Engineer: The target is a TlpA disulfide reductase family protein from Enterococcus faecium: KYDLTMVNVFATWCKACVKEIPDLVEVQNEMKSKGVNIVGVVTDPVDDNGENKEAIEKSKLIHEKTKASYPFLMPDVEWQHFF

The starting nanobody, numbered sequentially, is: QVQLVESGGGLVQAGGSLRLSCAASGRTDEIDAMGWFRQAPGKEREIVGAIRWSSGSTYYADSVRGRVTISRDYAQNTVYLQMNSLKPEDTAVYYCAAIIARGGGGGGNYFLLFYWGQGTQVTVSS

Here is the predicted structure of the unmutated complex.
């Protein structure tokens, strides 16, 4: 149960955004017990089938390298325009 | 910073209607959107719909399209969810969310802050 969810919206090609991810991991570790949750949302464009295989693979690599303790989500086509 | 109070939940027979309300207080001048989410037992929380606060533009999930309407009272910082033709599958805890967008300070990072209410139970009986 969370009182606040922080959604970090980023593209895998944004080097500055990716560099901030380790800092967000530290924030999540400190704030988890206080009812704050973090998730990442990857905004790389998708094709007509709702897929971007390069972005998916790059998102996985970034997740591994930053040791993120929170998930990186790919919004579906309907939601991607909302972001 | 933002506090949300949902109301209007309860027990209703299939085919019936309910109207949920959510009043926001605190730093409400920063709200960019408000929305409704729901979580049924054993399932993940899912969006029901949202309304952009300044424009009144709405979005609805496919599972409820045609059966729900989101509206707002801009002056009272209150969002409503009108639900019609309710089905047992609509049974869930319904959560109001206030959504505040924040840009990164020069890196292009972008955050959405979702402030959640405590939830209101909606139970639809056959």
């Amino acid at each position: 149960k969370y009182d606040l969810t922080m959604v970090n919206v980023f593209a895998t090609w944004c080097k500055a955004c990716v560099k901030e991810i380790p800092d967000l991991v530290e924030v999540q570790n400190e704030m988890k017990s206080k009812g704050v949750n973090i998730v990442g949302v990857v905004t790389d464009p998708v094709d007509d089938n709702g897929e971007n295989k390069e972005a998916i693979e790059k998102s996985k690599l970034i997740h591994e390298k930053t040791k993120a303790s929170y998930p990186f989500l790919m919004p579906d086509v309907e939601w991607q325009h909302f972001f | 910073q933002v506090q949300l109070v949902e109301s209007g939940g309860g027990l209703v027979q299939a085919g019936g209607s309910l109207r949920l309300s959510c009043a926001a207080s605190g730093r409400t001048d920063e709200i960019d959107a408000m929305g409704w989410f729901r979580q049924a037992p054993g399932k993940e929380r899912e969006i029901v719909g949202a309304i952009r606060w300044s424009s009144g533009s709405t979005y609805y999930a496919d599972s409820v399209r045609g059966r729900v309407t989101i509206s707002r009272d801009y002056a009272q910082n209150t969002v409503y969810l009108q639900m019609n033709s309710l089905k047992p599958e609509d049974t869930a805890v319904y959560y109001c969310a206030a959504i505040i967008a924040r840009g990164g300070g020069g890196g292009g990072n972008y955050f959405l802050l979702f402030y959640w209410g405590q939830g209101t139970q909606v139970t639809v009986s056959s």

Analyst: All structures and binding outcomes here are computational estimates, and none has been measured.

Engineer: What does arginine in place of the binder's Ala101, in CDR3, do?

Analyst: It is predicted to improve binding and is carried forward. Neither residue makes a steady target contact, so the contacts don't explain the gain.

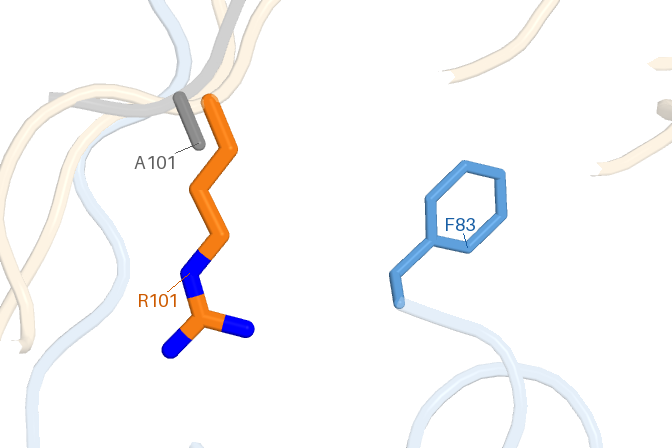
Arginine (orange) in place of Ala101 (gray), with target Phe83 (blue). Each close-up shows one of several predicted models, with close polar atoms joined by dashes; a bond that most other predictions lack is treated as absent in the text.

Engineer: Building on that, what about leucine in place of Ala33, tyrosine in place of Ile99, and isoleucine in place of both Phe111 and Leu112?

Analyst: A large predicted loss, leaving no reliable pose. In the best design so far, CDR3's Phe111 lies against target Met6, Asn8 and Leu24, and Leu112 against target Val9, Trp79 and Phe83. Beta-branched isoleucine may fit poorly, but no mutation is isolated.

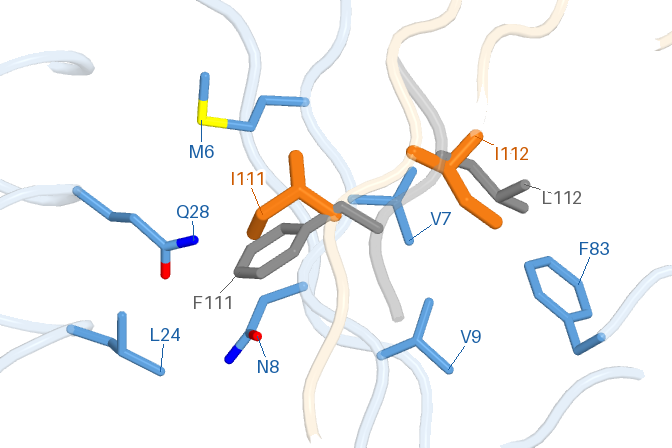
Isoleucines in place of Phe111 and Leu112, with target Met6 through Val9, Leu24 and Phe83.

Engineer: And serine, tyrosine, lysine and tryptophan in place of Ala50, Ile51, Arg52 and Phe114, respectively?

Analyst: Predicted binding is about unchanged, so they aren't kept. The tryptophan in CDR3 reaches target Trp79, Phe82 and Phe83, while CDR2's position 52 loses its hydrogen bonds to the target backbone at His81 and Phe82. Opposing effects may cancel.

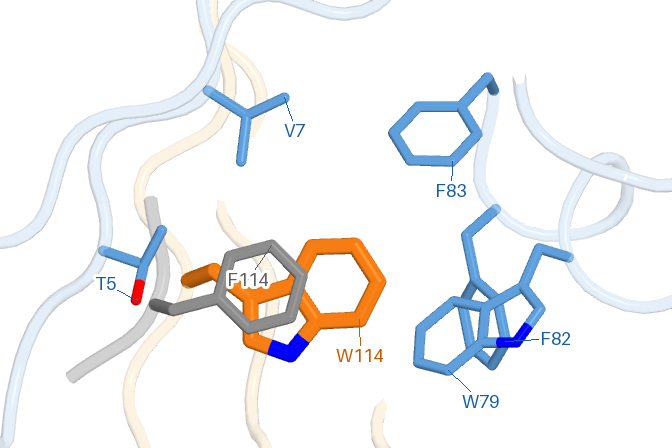
Tryptophan in place of Phe114, with target Thr5, Val7, Trp79, Phe82 and Phe83.

Engineer: How about glutamate in place of Ile51, phenylalanine in place of both Tyr59 and Tyr110, and glutamine in place of Tyr115?

Analyst: The modelled interface deteriorates. Without its hydroxyl, binder position 110 cannot hydrogen-bond to the backbone of target Phe83, and glutamine only grazes target Leu4, where Tyr115 rested. Either could contribute, as could the CDR2 mutations.

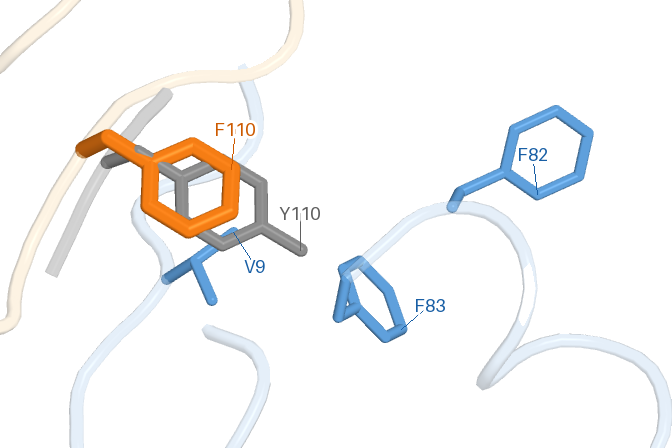
Phenylalanine in place of Tyr110, with target Val9, Phe82 and Phe83.

Engineer: What about glycine in place of Tyr115?

Analyst: It is predicted to destabilize the complex greatly, and no dependable pose emerges. Glycine removes the ring covering target Leu4 and probably loosens the end of CDR3, where neighboring residues pair with the target's backbone.

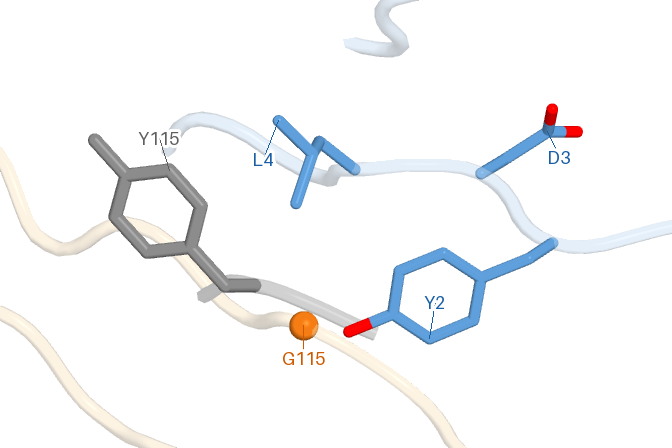
Glycine in place of Tyr115, with target Tyr2, Asp3 and Leu4.

Engineer: And serine in place of Tyr110, tyrosine in place of both Leu112 and Phe114, and arginine in place of Tyr115?

Analyst: This underperforms badly in silico, and the binder can't be placed with confidence. The original residues line the target strand from Leu4 to Val9. More polar side chains may suit that largely hydrophobic surface poorly, though their effects can't be separated.

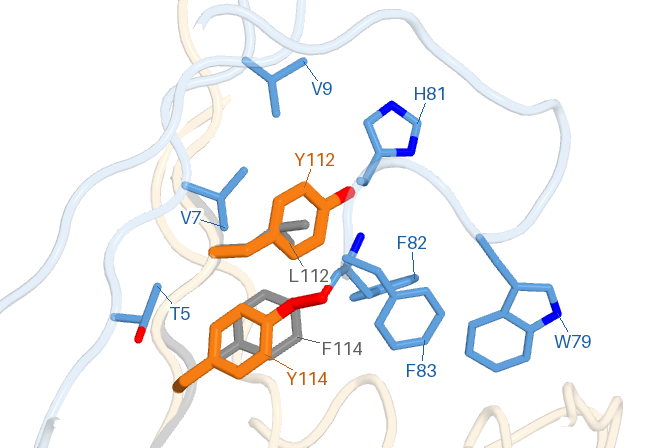
Tyrosines in place of Leu112 and Phe114, with target Thr5, Val7, Val9, Trp79 and Phe83.

Engineer: What happens with arginine in place of Leu113?

Analyst: It is predicted to impair binding. Leucine sat against target Met6, whereas arginine lies by target Tyr2 and Leu4. The pose shifts, and binder Tyr110 pairs with target Val7 instead of Val9, suggesting that leucine helps hold the strands in register.

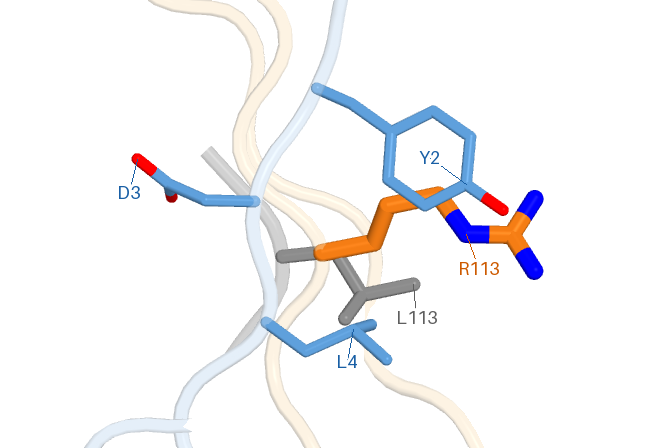
Arginine in place of Leu113, with target Tyr2, Asp3 and Leu4, the old binder overlaid on the new pose.

Engineer: And proline in place of Gly107?

Analyst: A predicted gain, so it joins Arg101 in the best design so far. Neither glycine nor proline steadily touches the target, although binder Leu112 gains packing against target Val7. Proline may stiffen CDR3's glycine-rich stretch in a useful shape.

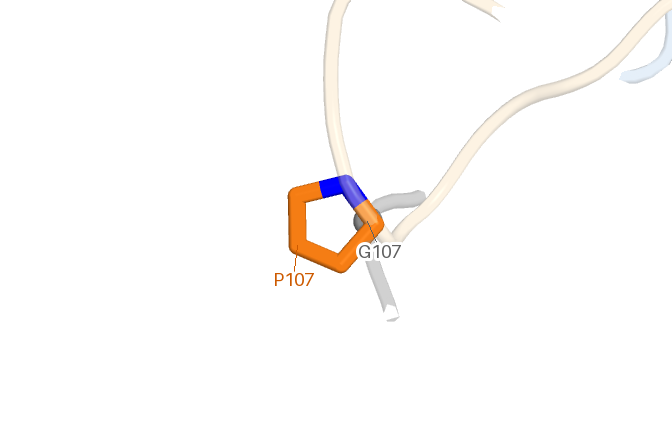
Proline in place of Gly107, with no target residue close enough to draw.

Engineer: What about tryptophan in place of Phe114, alone this time?

Analyst: The modelled interface deteriorates sharply. Tryptophan again reaches the target's aromatic residues, but the pose shifts. Binder Arg52 loses its hydrogen bond to target Phe82, and binder Arg65 its salt bridge to target Glu78. The bulkier ring may displace these contacts, with a cost that depends on its surroundings, since the earlier combination was neutral.

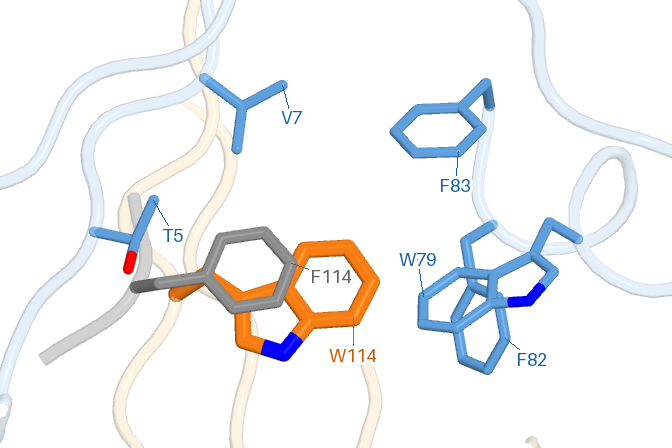
Tryptophan in place of Phe114, with target Thr5, Val7, Trp79, Phe82 and Phe83.

Engineer: How about arginine in place of Tyr59, serine in place of Gly108, and leucine in place of both Ile99 and Phe111?

Analyst: A large predicted loss. Arginine gives up Tyr59's packing against target Glu78, Trp79 and Phe82, and the smaller Leu111 misses target Met6 and Leu24. Losing those aromatic surfaces plausibly matters, but this trial isolates neither.

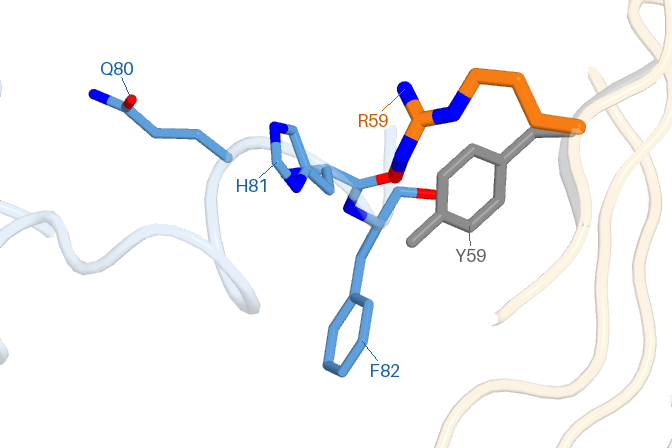
Arginine in place of Tyr59, with target Gln80, His81 and Phe82, the old binder overlaid on the new pose.

Engineer: And methionine, isoleucine, tryptophan and tyrosine in place of Arg101, Asn109, Leu112 and Leu113, respectively?

Analyst: Together they are predicted to impair binding severely. Isoleucine cannot make Asn109's hydrogen bond to target Glu20, and bonds to the target backbone at His81 and Phe83 disappear. The new rings retain the leucines' contacts but may crowd the interface.

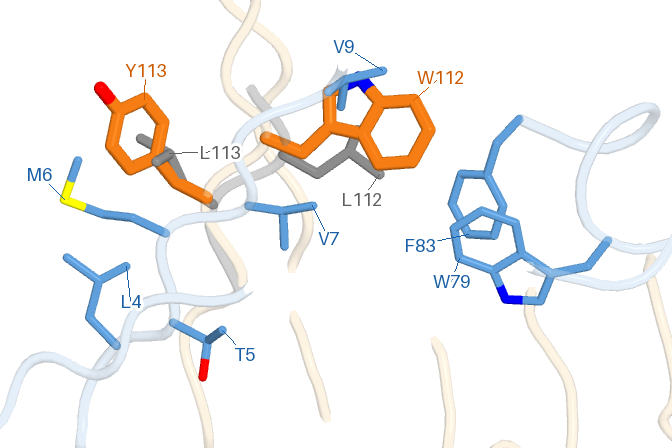
Tryptophan and tyrosine in place of Leu112 and Leu113, with target Leu4 through Val7, Val9, Trp79 and Phe83.

Engineer: What of methionine in place of Ile99, serine in place of both Gly108 and Tyr110, and isoleucine in place of Leu112?

Analyst: That set underperforms greatly in silico. Backbone pairing survives, but Ser110 loses tyrosine's packing with target Val9 and its bond to target Phe83, while Ile112 loses packing with target Val7 and Trp79. Pairing apparently isn't enough, even with a new hydrogen bond from Ser108 to target Glu20.

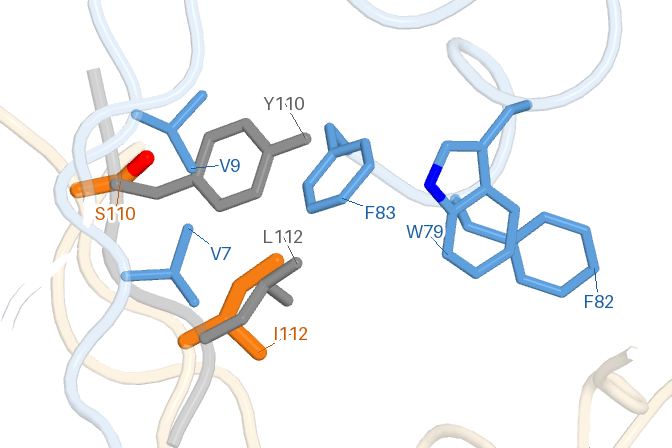
Isoleucine and serine in place of Leu112 and Tyr110, with target Val7, Val9, Trp79, Phe82 and Phe83.

Engineer: And lysine, valine, methionine and isoleucine in place of Arg52, Thr58, Tyr59 and Phe111, respectively?

Analyst: They are predicted to destabilize the complex greatly, with no trustworthy pose. CDR2's contacts around target Phe82 and CDR3's around target Met6 are altered together, so the cause is unresolved.

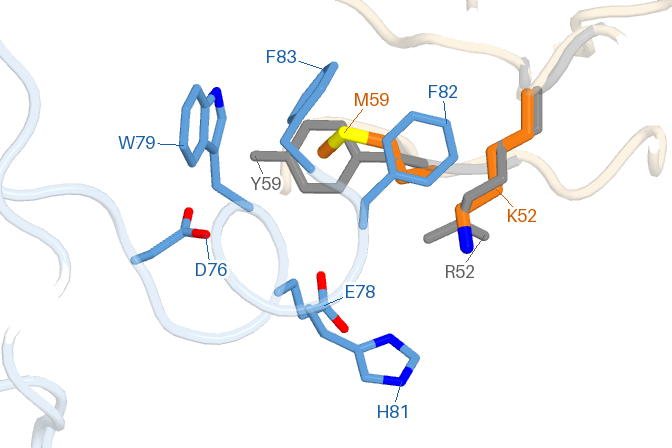
Methionine and lysine in place of Tyr59 and Arg52, overlaid on the earlier pose, with target Glu78, Trp79, His81 and Phe82.

Engineer: What does serine in place of Gly108 do by itself?

Analyst: It brings a predicted loss. Both residues only brush the target near Val9 and Cys17, but binder Leu112 loses packing against target Val7. Glycine may permit a loop shape that serine strains.

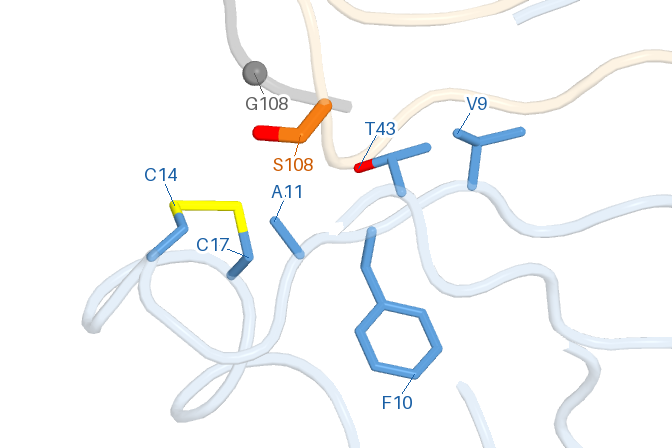
Serine in place of Gly108, with target Val9, Phe10, Cys14 and Cys17.

Engineer: How about lysine, aspartate, proline and serine in place of Arg52, Ser57, Gly103 and Asn109, respectively?

Analyst: This outperforms the best design so far in silico, and all are kept. Ser109 hydrogen-bonds to the backbone of target Val9, while binder Gly105's backbone takes over bonding to target Glu20 and binder Pro107 meets target Cys14. Lys52 retains the bond to target Phe82. Asp57 and Pro103 make little or no contact. The loop may settle better, but no single mutation earns the credit.

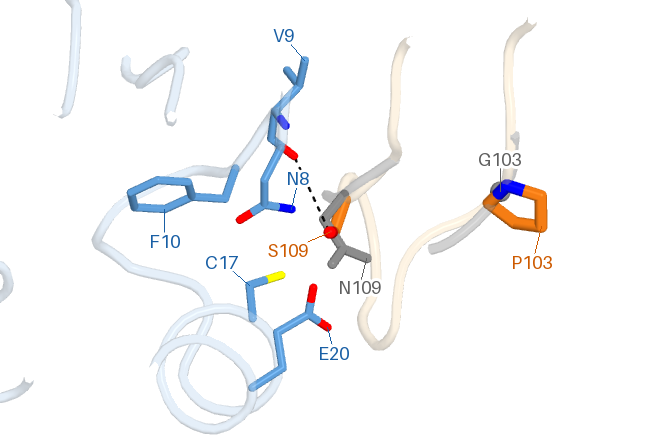
Serine and proline in place of Asn109 and Gly103, with target Asn8, Val9, Phe10, Cys17 and Glu20.

Engineer: And methionine in place of Lys52?

Analyst: The modelled interface deteriorates. Methionine lacks lysine's hydrogen-bond donor for the backbone of target Phe82, and binder Arg65's salt bridge also goes. New framework packing from Phe37 and Ile47 apparently doesn't compensate.

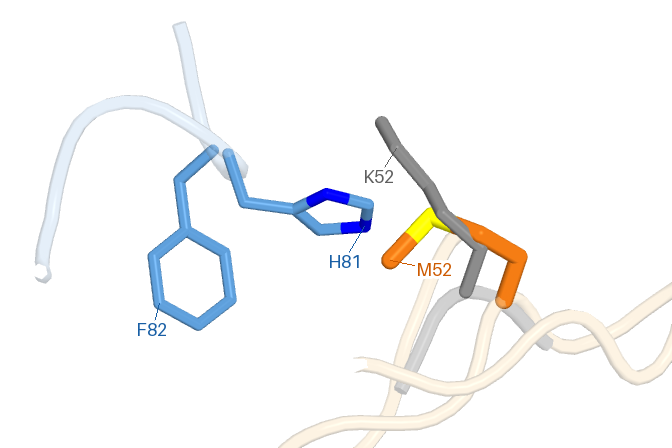
Methionine in place of Lys52, with target His81 and Phe82.

Engineer: Which design is best overall?

Analyst: The one carrying Lys52, Asp57, Arg101, Pro103, Pro107 and Ser109, a large predicted gain over the start, with a moderately confident interface: QVQLVESGGGLVQAGGSLRLSCAASGRTDEIDAMGWFRQAPGKEREIVGAIKWSSGDTYYADSVRGRVTISRDYAQNTVYLQMNSLKPEDTAVYYCAAIIRRPGGGPGSYFLLFYWGQGTQVTVSS

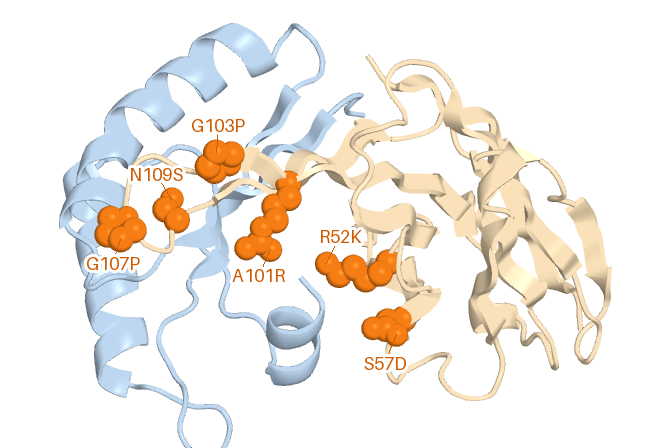
The final complex, with the target pale blue, the binder pale orange and mutated side chains as orange spheres.

Engineer: What does this target want from a binder?

Analyst: The predictions favor a strand whose Tyr110, Leu112, Phe114 and Trp116 pair backbones with target Val9, Val7, Thr5 and Asp3. Along it, they favor tyrosines at 110 and 115, phenylalanines at 111 and 114, and leucines at 112 and 113, though some were changed only in combination. Facing target Glu78 and Phe82, they favor an aromatic at binder position 59 and a positively charged hydrogen-bond donor at 52, with Arg65's salt bridge intact. Earlier in CDR3, they favor Arg101, Pro107 and Gly108. They disfavor arginine at 113, glycine at 115, methionine at 52, and tryptophan introduced alone at 114: more contact doesn't guarantee better predicted binding.